Antibody substitutions against UPF0434 protein B1813_09265

The target is UPF0434 protein B1813_09265 from Actinomycetes: MAVTLDPQLLDILACPAPDHAPLTPGTPEDPEADALTCTSCGRVYEVRDGIPVLLLDEAVIADESASSDVPPDAEKSTSDGA

The starting antibody Fv, numbered sequentially along each chain: VH: QVQLQESGPGLVKPSETLSLTCTVSGFSVSDNALHWVRQAPGKGLEWLGVINSAGRAYYNTPFTSRLTISVDTSKNQFSLKLSSVTAADTAVYYCARMYYSALDHWGQGTLVTVSS VL: EIVLTQSPDFQSVTPKEKVTITCRASQSVNLYLHWYQQKPDQSPKLLIKHATKSVSGIPSRFSGSGSGTDFTLTINSLEAEDAATYYCQQNFDSPPTFGQGTKLEIK

This is the structural model for those sequences.
Amino acid sequence: MAVTLDPQLLDILACPAPDHAPLTPGTPEDPEADALTCTSCGRVYEVRDGIPVLLLDEAVIADESASSDVPPDAEKSTSDGA
Amino acid sequence: QVQLQESGPGLVKPSETLSLTCTVSGFSVSDNALHWVRQAPGKGLEWLGVINSAGRAYYNTPFTSRLTISVDTSKNQFSLKLSSVTAADTAVYYCARMYYSALDHWGQGTLVTVSS
Amino acid sequence: EIVLTQSPDFQSVTPKEKVTITCRASQSVNLYLHWYQQKPDQSPKLLIKHATKSVSGIPSRFSGSGSGTDFTLTINSLEAEDAATYYCQQNFDSPPTFGQGTKLEIK
Repeated sequence: MAVTLDPQLLDILACPAPDHAPLTPGTPEDPEADALTCTSCGRVYEVRDGIPVLLLDEAVIADESASSDVPPDAEKSTSDGA
Repeated sequence: QVQLQESGPGLVKPSETLSLTCTVSGFSVSDNALHWVRQAPGKGLEWLGVINSAGRAYYNTPFTSRLTISVDTSKNQFSLKLSSVTAADTAVYYCARMYYSALDHWGQGTLVTVSS
Repeated sequence: EIVLTQSPDFQSVTPKEKVTITCRASQSVNLYLHWYQQKPDQSPKLLIKHATKSVSGIPSRFSGSGSGTDFTLTINSLEAEDAATYYCQQNFDSPPTFGQGTKLEIK
């Protein structure tokens, strides 16, 4: 079950990385994951038992190809590619 | 296509304020963290500061009293003001976009000379 | 703040040889270590992101390795156009910092 964070808490949380950008729930691959993803640098932080683990050492880098600014070509992004 | 371009006066007198604007295209200033980096002649790269997608700026420690970075979303620009300049502030100034923590696009740079 | 120390500061190199440049961080930067190339009178250009990841449009002779505190940029079979200054940069923790640079010249 995905952990639901208080929207007001999300408004005040910031990525601990140098630009301190806003965080969004989930990952680019799974918006329902128990995680928070930085809207700027793409760092992913785990949410453990409803508690965001905002530690730089534990963050992982989100997959750029699943994200955002220039979506992959839909025809090329099918599972048939290597 | 992503582009950044610095503009502003190339000559600034000592004790005055250096003011630069970076005009961006191919993305919105509100989509990414945006950085200023400078390079004194013959020297390495020095990070000055960043403004994030929420409009909050963070500065390198030596510049916290003199540096302001701001954004104008309606013009798709962000800017730098550095007060009380000296000859030590003579440098090429670059604006750059951050994407997934790396500075993936840089402006061409603009030389600012501080001289009387 | 995290200090990045590059080695060497300067290297004179022969075309077609393999060149390695190191970057050491004063504390772990995980994989948030990036490499830039700066040719004379040009802006820096991103070569390698996140320590090891290739960048579109960059020749395959450039590669990166390492994690944590010890990182290496490798140029396999150097070309004359690779004469430039190379910088590592961390964006793990505030403030972001650059290494002092490594200048490569062609013999």

All structures and outcomes here are computed predictions, with no binding measured.

1. The first mutant combines heavy-chain M98F with light-chain K49L and F92V, and its predicted affinity is lower than that of the starting design, which remains the baseline. Originally, heavy-chain Met98 rests against target Asp19 and Cys41, and light-chain Lys49 forms a salt bridge with target Glu64. Light-chain Phe92 lies against target Leu56 and Asp57, with a backbone hydrogen bond to target Arg43. The mutant cannot be placed reliably on the target. Leucine cannot form the salt bridge, but any of the three substitutions could be responsible.

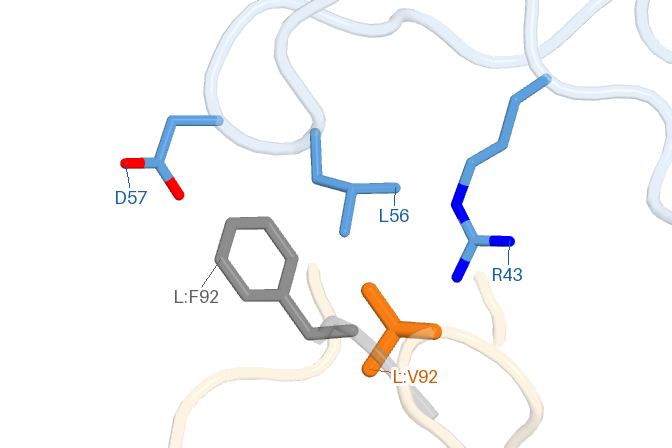
Light-chain F92V near target Arg43, Leu56 and Asp57, with the old side chain gray, the new one orange and target residues blue. Throughout, dashed lines are the polar contacts of just the one model drawn; the description keeps to bonds found in a majority of the models.

2. Heavy-chain S53N is predicted to bind more tightly. Serine in this CDR-H2 position only grazes target Pro22 and Thr39, whereas asparagine hydrogen-bonds to both the backbone and side chain of Thr39, probably because its amide reaches farther. The pose shifts: heavy-chain Tyr99 and Tyr100 leave target Glu64, and Tyr100 meets target Asp63. This mutant becomes the baseline.

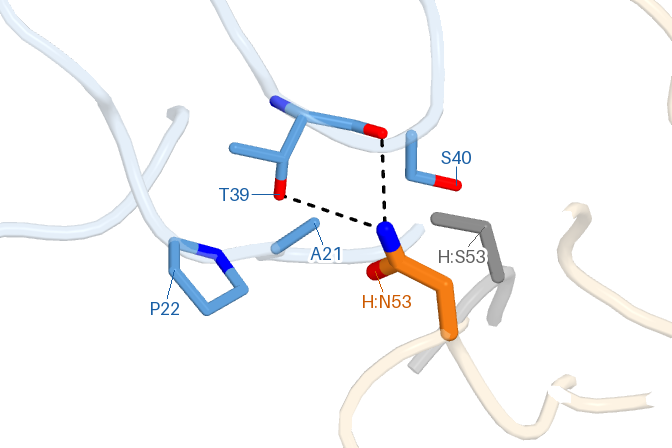
Heavy-chain S53N with target Pro22, Thr39 and Ser40.

3. Light-chain N30H comes out ahead in the prediction. The CDR-L1 asparagine hardly reaches target Asp57, but histidine lies against it and forms a hydrogen bond, a plausible benefit of offering a polar ring to a carboxylate. As the complex adjusts, heavy-chain Tyr100 returns from target Asp63 to Glu64, and light-chain Lys49 pairs with that glutamate. The substitution is carried forward.

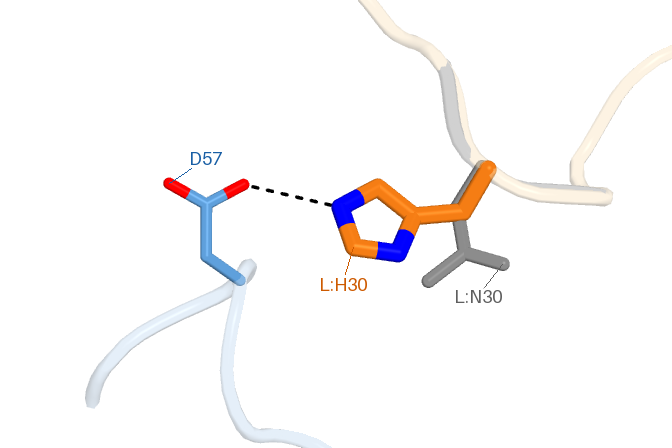
Light-chain N30H beside target Asp57, with the old binder superimposed on the new pose.

4. With heavy-chain N52D and Y100D plus light-chain Y32R, predicted affinity is far lower. In the baseline, heavy-chain Asn52 hydrogen-bonds to the backbone of target Asp19 and His20. Heavy-chain Tyr100 contacts target Gly42, Glu64 and Ser67, while light-chain Tyr32 lies against target Arg43 and Ile61. No dependable pose emerges. Repulsion may contribute, since the tyrosine replacements would put an acid near target Glu64 and a base near target Arg43. The baseline stands.

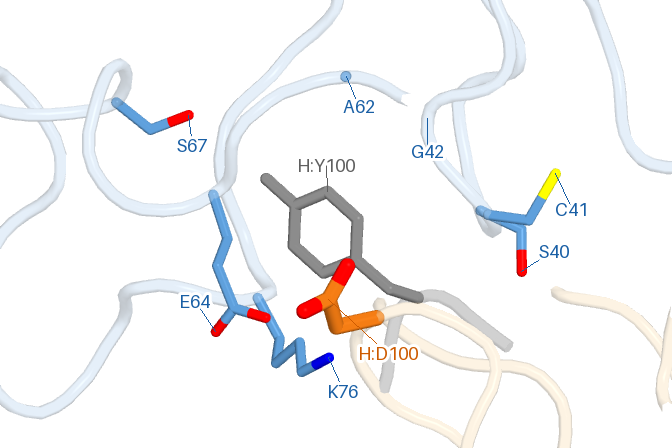
Heavy-chain Y100D, overlaid on the earlier pose, with target Gly42, Glu64 and Ser67.

5. Light-chain P96V scores level with the baseline and is not kept. Proline and valine both touch target Pro18 from CDR-L3, suggesting that either compact nonpolar side chain serves.

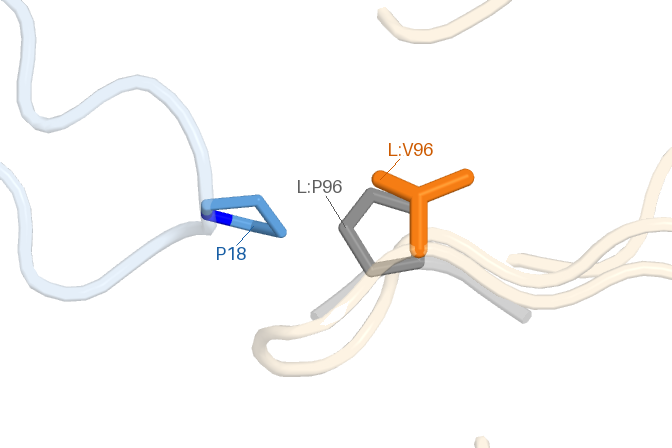
Light-chain P96V beside target Pro18.

6. Light-chain N91D leaves predicted affinity about the same. This CDR-L3 residue retains its backbone hydrogen bond to target Arg43 and adds a salt bridge to it, while a shift brings heavy-chain Met98 against target Ser40. The cost of stripping water from the charges may offset their attraction. The baseline is unchanged.

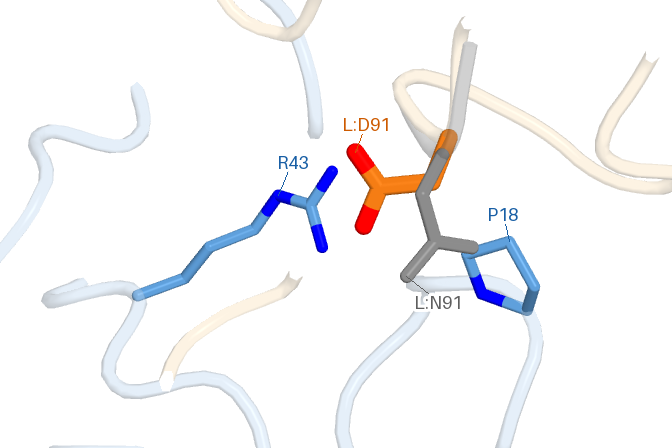
Light-chain N91D with target Pro18 and Arg43.

7. Heavy-chain M98E and S101G, together with light-chain N91D, give higher predicted affinity. In CDR-H3, heavy-chain Glu98 keeps methionine's contact with target Asp19, despite their like charges, and adds a hydrogen bond to target Ser40. Heavy-chain residue 101 goes from brushing target Arg43 to brushing Ser40 and Cys41, and light-chain Asp91 again forms its salt bridge. In the shifted pose, heavy-chain Tyr100 and target Ser40 share a backbone-to-backbone hydrogen bond, although heavy-chain Asn53 loses its bond to the target Thr39 backbone and heavy-chain Tyr58 leaves target Asp19. Because N91D alone is neutral, the heavy-chain changes probably matter, but their roles cannot be separated. All three enter the baseline.

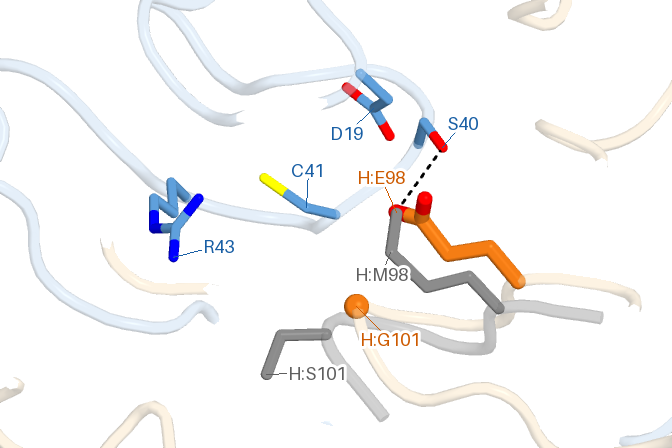
Heavy-chain M98E and S101G with target Asp19, Ser40, Cys41 and Arg43.

8. Heavy-chain N32Y comes out about even in the prediction. The CDR-H1 asparagine has no lasting target contact, whereas tyrosine reaches target Pro71 and hydrogen-bonds to the backbone of Pro72. Meanwhile heavy-chain Ala33 loses contact with target Asp19, perhaps cancelling the gain. The substitution is set aside.

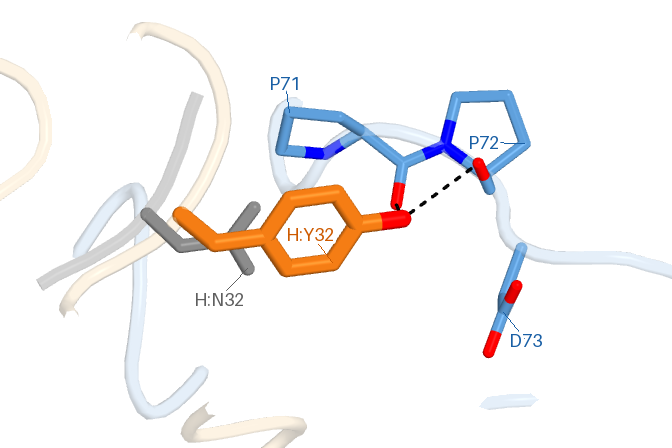
Heavy-chain N32Y with target Pro71, Pro72 and Asp73.

9. The heavy-chain mutant carrying E98Y, Y99W and G101D scores far below the baseline and is dropped. Heavy-chain Tyr98 touches target Cys41 but lacks glutamate's hydrogen bond to target Ser40. Heavy-chain residue 99 trades a faint contact with target Val70 for faint ones with Thr39 and Ser40, and heavy-chain Asp101 sits near the like charge of target Glu64. The pose moves, restoring the contacts lost in mutant 7 but breaking the bond between light-chain His30 and target Asp57. Repulsion and lost hydrogen bonds may both contribute.

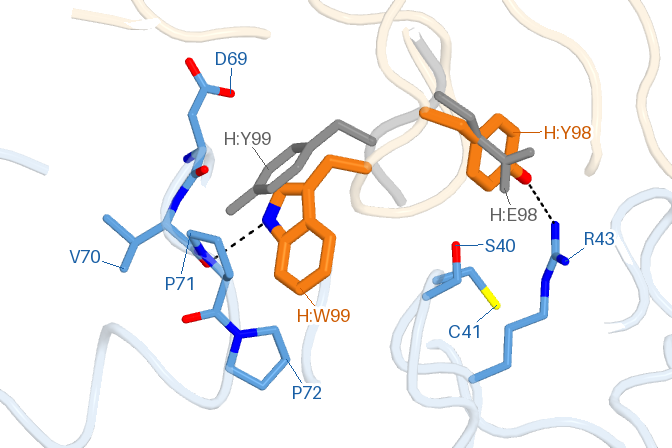
Heavy-chain E98Y and Y99W with target Ser40, Cys41 and Val70.

10. Light-chain S94K is predicted to bind much more weakly. Lysine keeps serine's contact with target Pro18 and also reaches His20, but the pose changes, and heavy-chain Ala33 and Val50 both lose target Asp19. The long, charged side chain may push this target loop out of its seat. Serine stays.

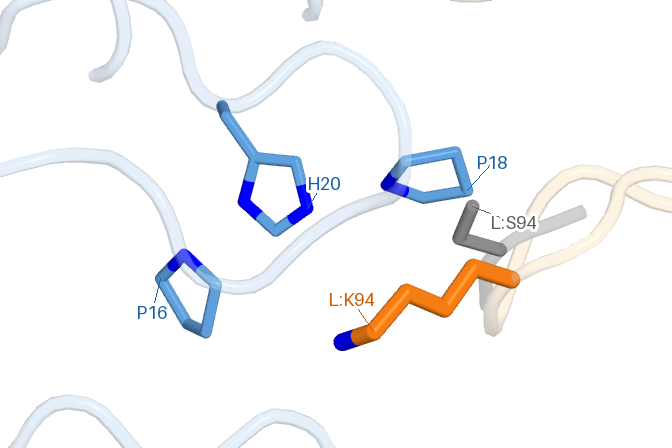
Light-chain S94K with target Pro16, Pro18 and His20.

11. Light-chain P96V, now made on the current baseline, again leaves predicted affinity essentially unchanged. Valine preserves the contact with target Pro18 despite a shift in pose. Proline is retained.

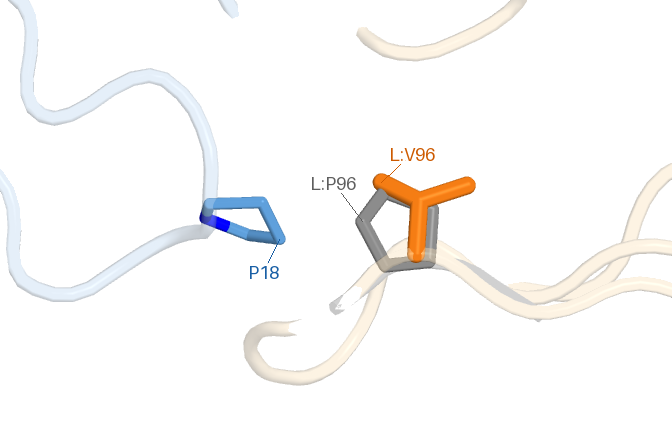
Light-chain P96V next to target Pro18.

12. Light-chain S94A scores on a par with the baseline and is not adopted. Alanine meets target Pro18 as serine does. Taken with the lysine result, this suggests that small size matters more here than the hydroxyl.

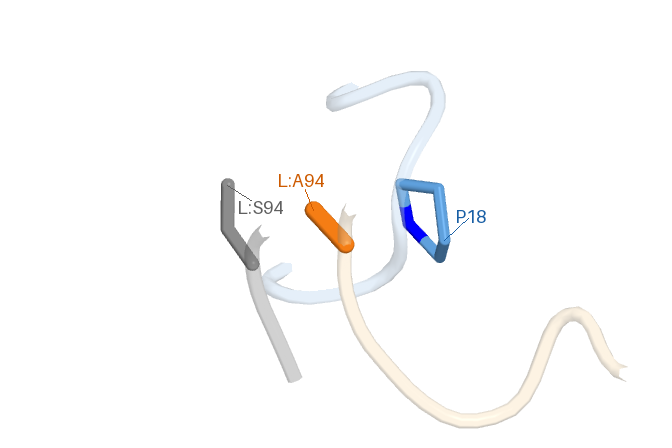
Light-chain S94A beside target Pro18.

13. Heavy-chain V50A and N52G with light-chain K49Y come out far behind in the prediction. In the baseline, heavy-chain Val50 and Asn52 both contact target Asp19, and the light-chain framework residue Lys49 pairs with target Glu64. The mutant has no trustworthy pose, but it removes nonpolar bulk, a hydrogen-bonding amide and a positive charge, any of which could matter. None is carried forward.

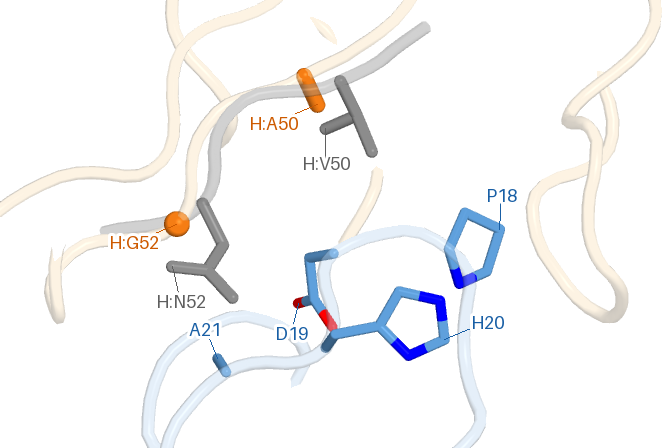
Heavy-chain N52G and V50A with target Pro18, Asp19, His20 and Ala21.

14. For heavy-chain N52K with light-chain H50W and D93L, predicted affinity is much lower. Before the change, heavy-chain Asn52 holds the target backbone at Asp19 and His20, light-chain His50 touches target Ile61, and light-chain Asp93 touches target Leu56. The mutant's placement is uncertain, and the baseline is kept. Every mutant replacing heavy-chain Asn52 fares very poorly, which suggests its amide matters, although none changes it alone.

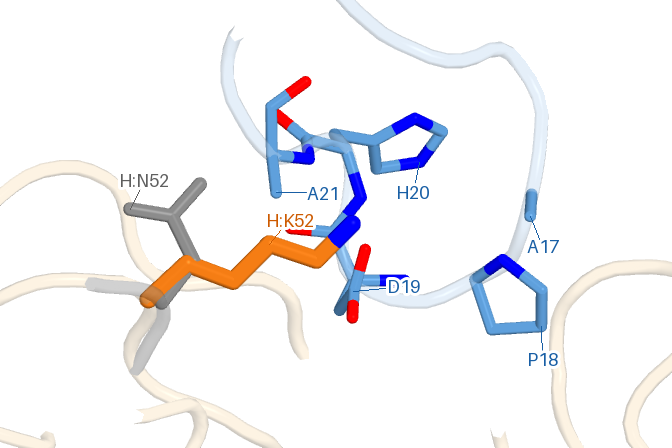
Heavy-chain N52K, overlaid on the earlier pose, with target Asp19, His20 and Ala21.

15. Light-chain F92M scores far below the baseline, so phenylalanine stays. The pose shifts, yet both side chains lie against target Leu56 and Asp57, so the contacts do not explain the drop. A rigid, flat ring may fit this surface better than a flexible chain.

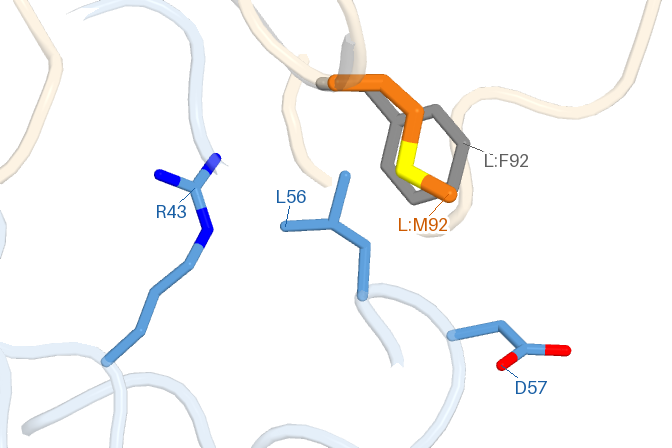
Light-chain F92M with target Arg43, Leu56 and Asp57.

16. With light-chain D93F, the antibody is predicted to bind far more weakly. Aspartate rests against target Leu56, which might seem to invite a hydrophobic partner, but phenylalanine yields no reliable pose. The ring may be too bulky, or aspartate may help shape CDR-L3. Aspartate is retained.

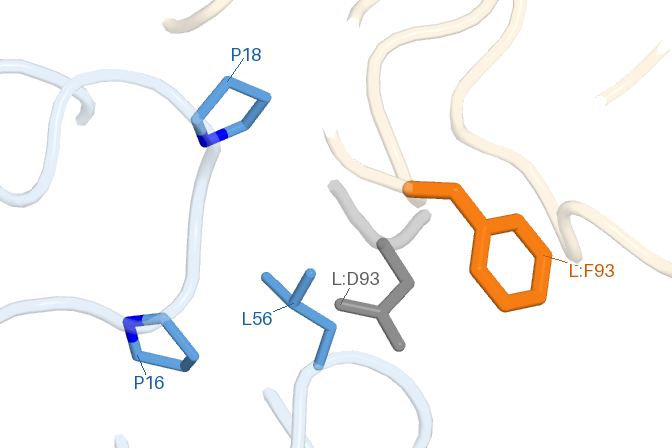
Light-chain D93F with target Pro16, Pro18 and Leu56.

17. Heavy-chain Y58M comes out behind in the prediction and is discarded. Methionine maintains tyrosine's contact with target His20, but the binder moves and heavy-chain Ala33 loses target Asp19. An aromatic ring may support the histidine and its loop better.

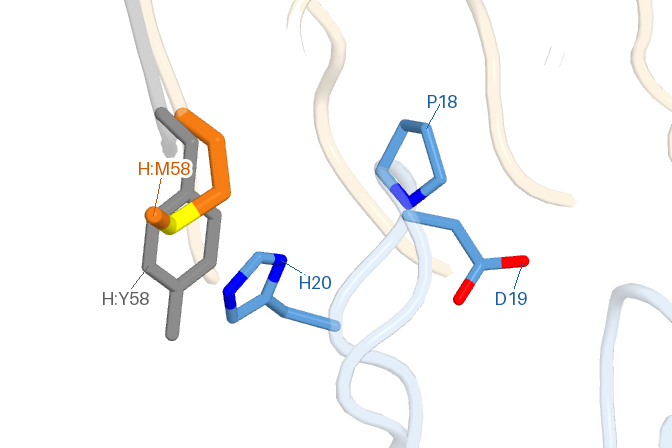
Heavy-chain Y58M with target Pro18, Asp19 and His20.

18. Heavy-chain G101T has far lower predicted affinity. Glycine only skims target Ser40 and Cys41, and the mutant cannot be positioned with confidence. Since the starting serine is accommodated, threonine's branched side chain may crowd or distort CDR-H3. Glycine remains.

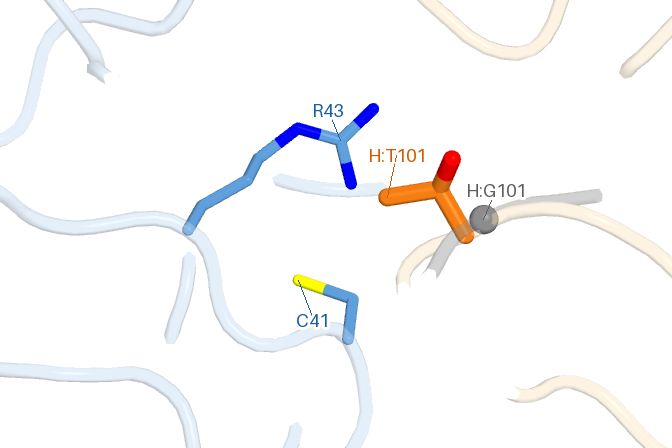
Heavy-chain G101T with target Cys41 and Arg43.

The best design is mutant 7, carrying heavy-chain S53N, M98E and S101G and light-chain N30H and N91D. Its interface is modelled with confidence, and its predicted affinity is far higher than at the start.

Final sequence: VH: QVQLQESGPGLVKPSETLSLTCTVSGFSVSDNALHWVRQAPGKGLEWLGVINNAGRAYYNTPFTSRLTISVDTSKNQFSLKLSSVTAADTAVYYCAREYYGALDHWGQGTLVTVSS VL: EIVLTQSPDFQSVTPKEKVTITCRASQSVHLYLHWYQQKPDQSPKLLIKHATKSVSGIPSRFSGSGSGTDFTLTINSLEAEDAATYYCQQDFDSPPTFGQGTKLEIK

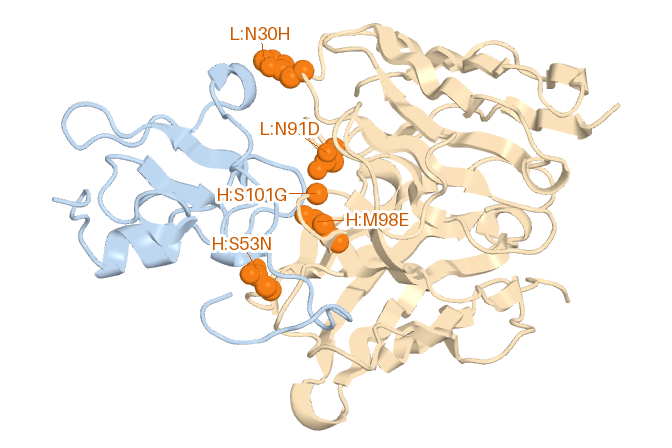
The whole final complex, with the target pale blue, the binder pale orange and side chains that differ from the start as orange spheres.

The predictions favor polar side chains that reach nearby hydrogen-bond partners: heavy-chain Asn53 for target Thr39 and light-chain His30 for target Asp57. Around target Ser40 and Arg43, they favor heavy-chain Glu98 and Gly101 with light-chain Asp91, supported only as a set.

The target loop from Pro18 to His20 appears to prefer an aromatic ring at heavy-chain 58, a small residue at light-chain 94, and proline or valine at light-chain 96. The target's Leu56 and Asp57 patch favors light-chain Phe92 and Asp93. Heavy-chain Val50, Asn52 and Tyr100 and light-chain Tyr32, Lys49 and His50 also seem worth preserving, though that evidence comes from combined substitutions. The predictions argue against bulky replacements at light-chain 93 and 94, threonine at heavy-chain 101, and methionine in place of the rings at heavy-chain 58 or light-chain 92. An added contact is useful only if it outweighs what the rest of the interface gives up.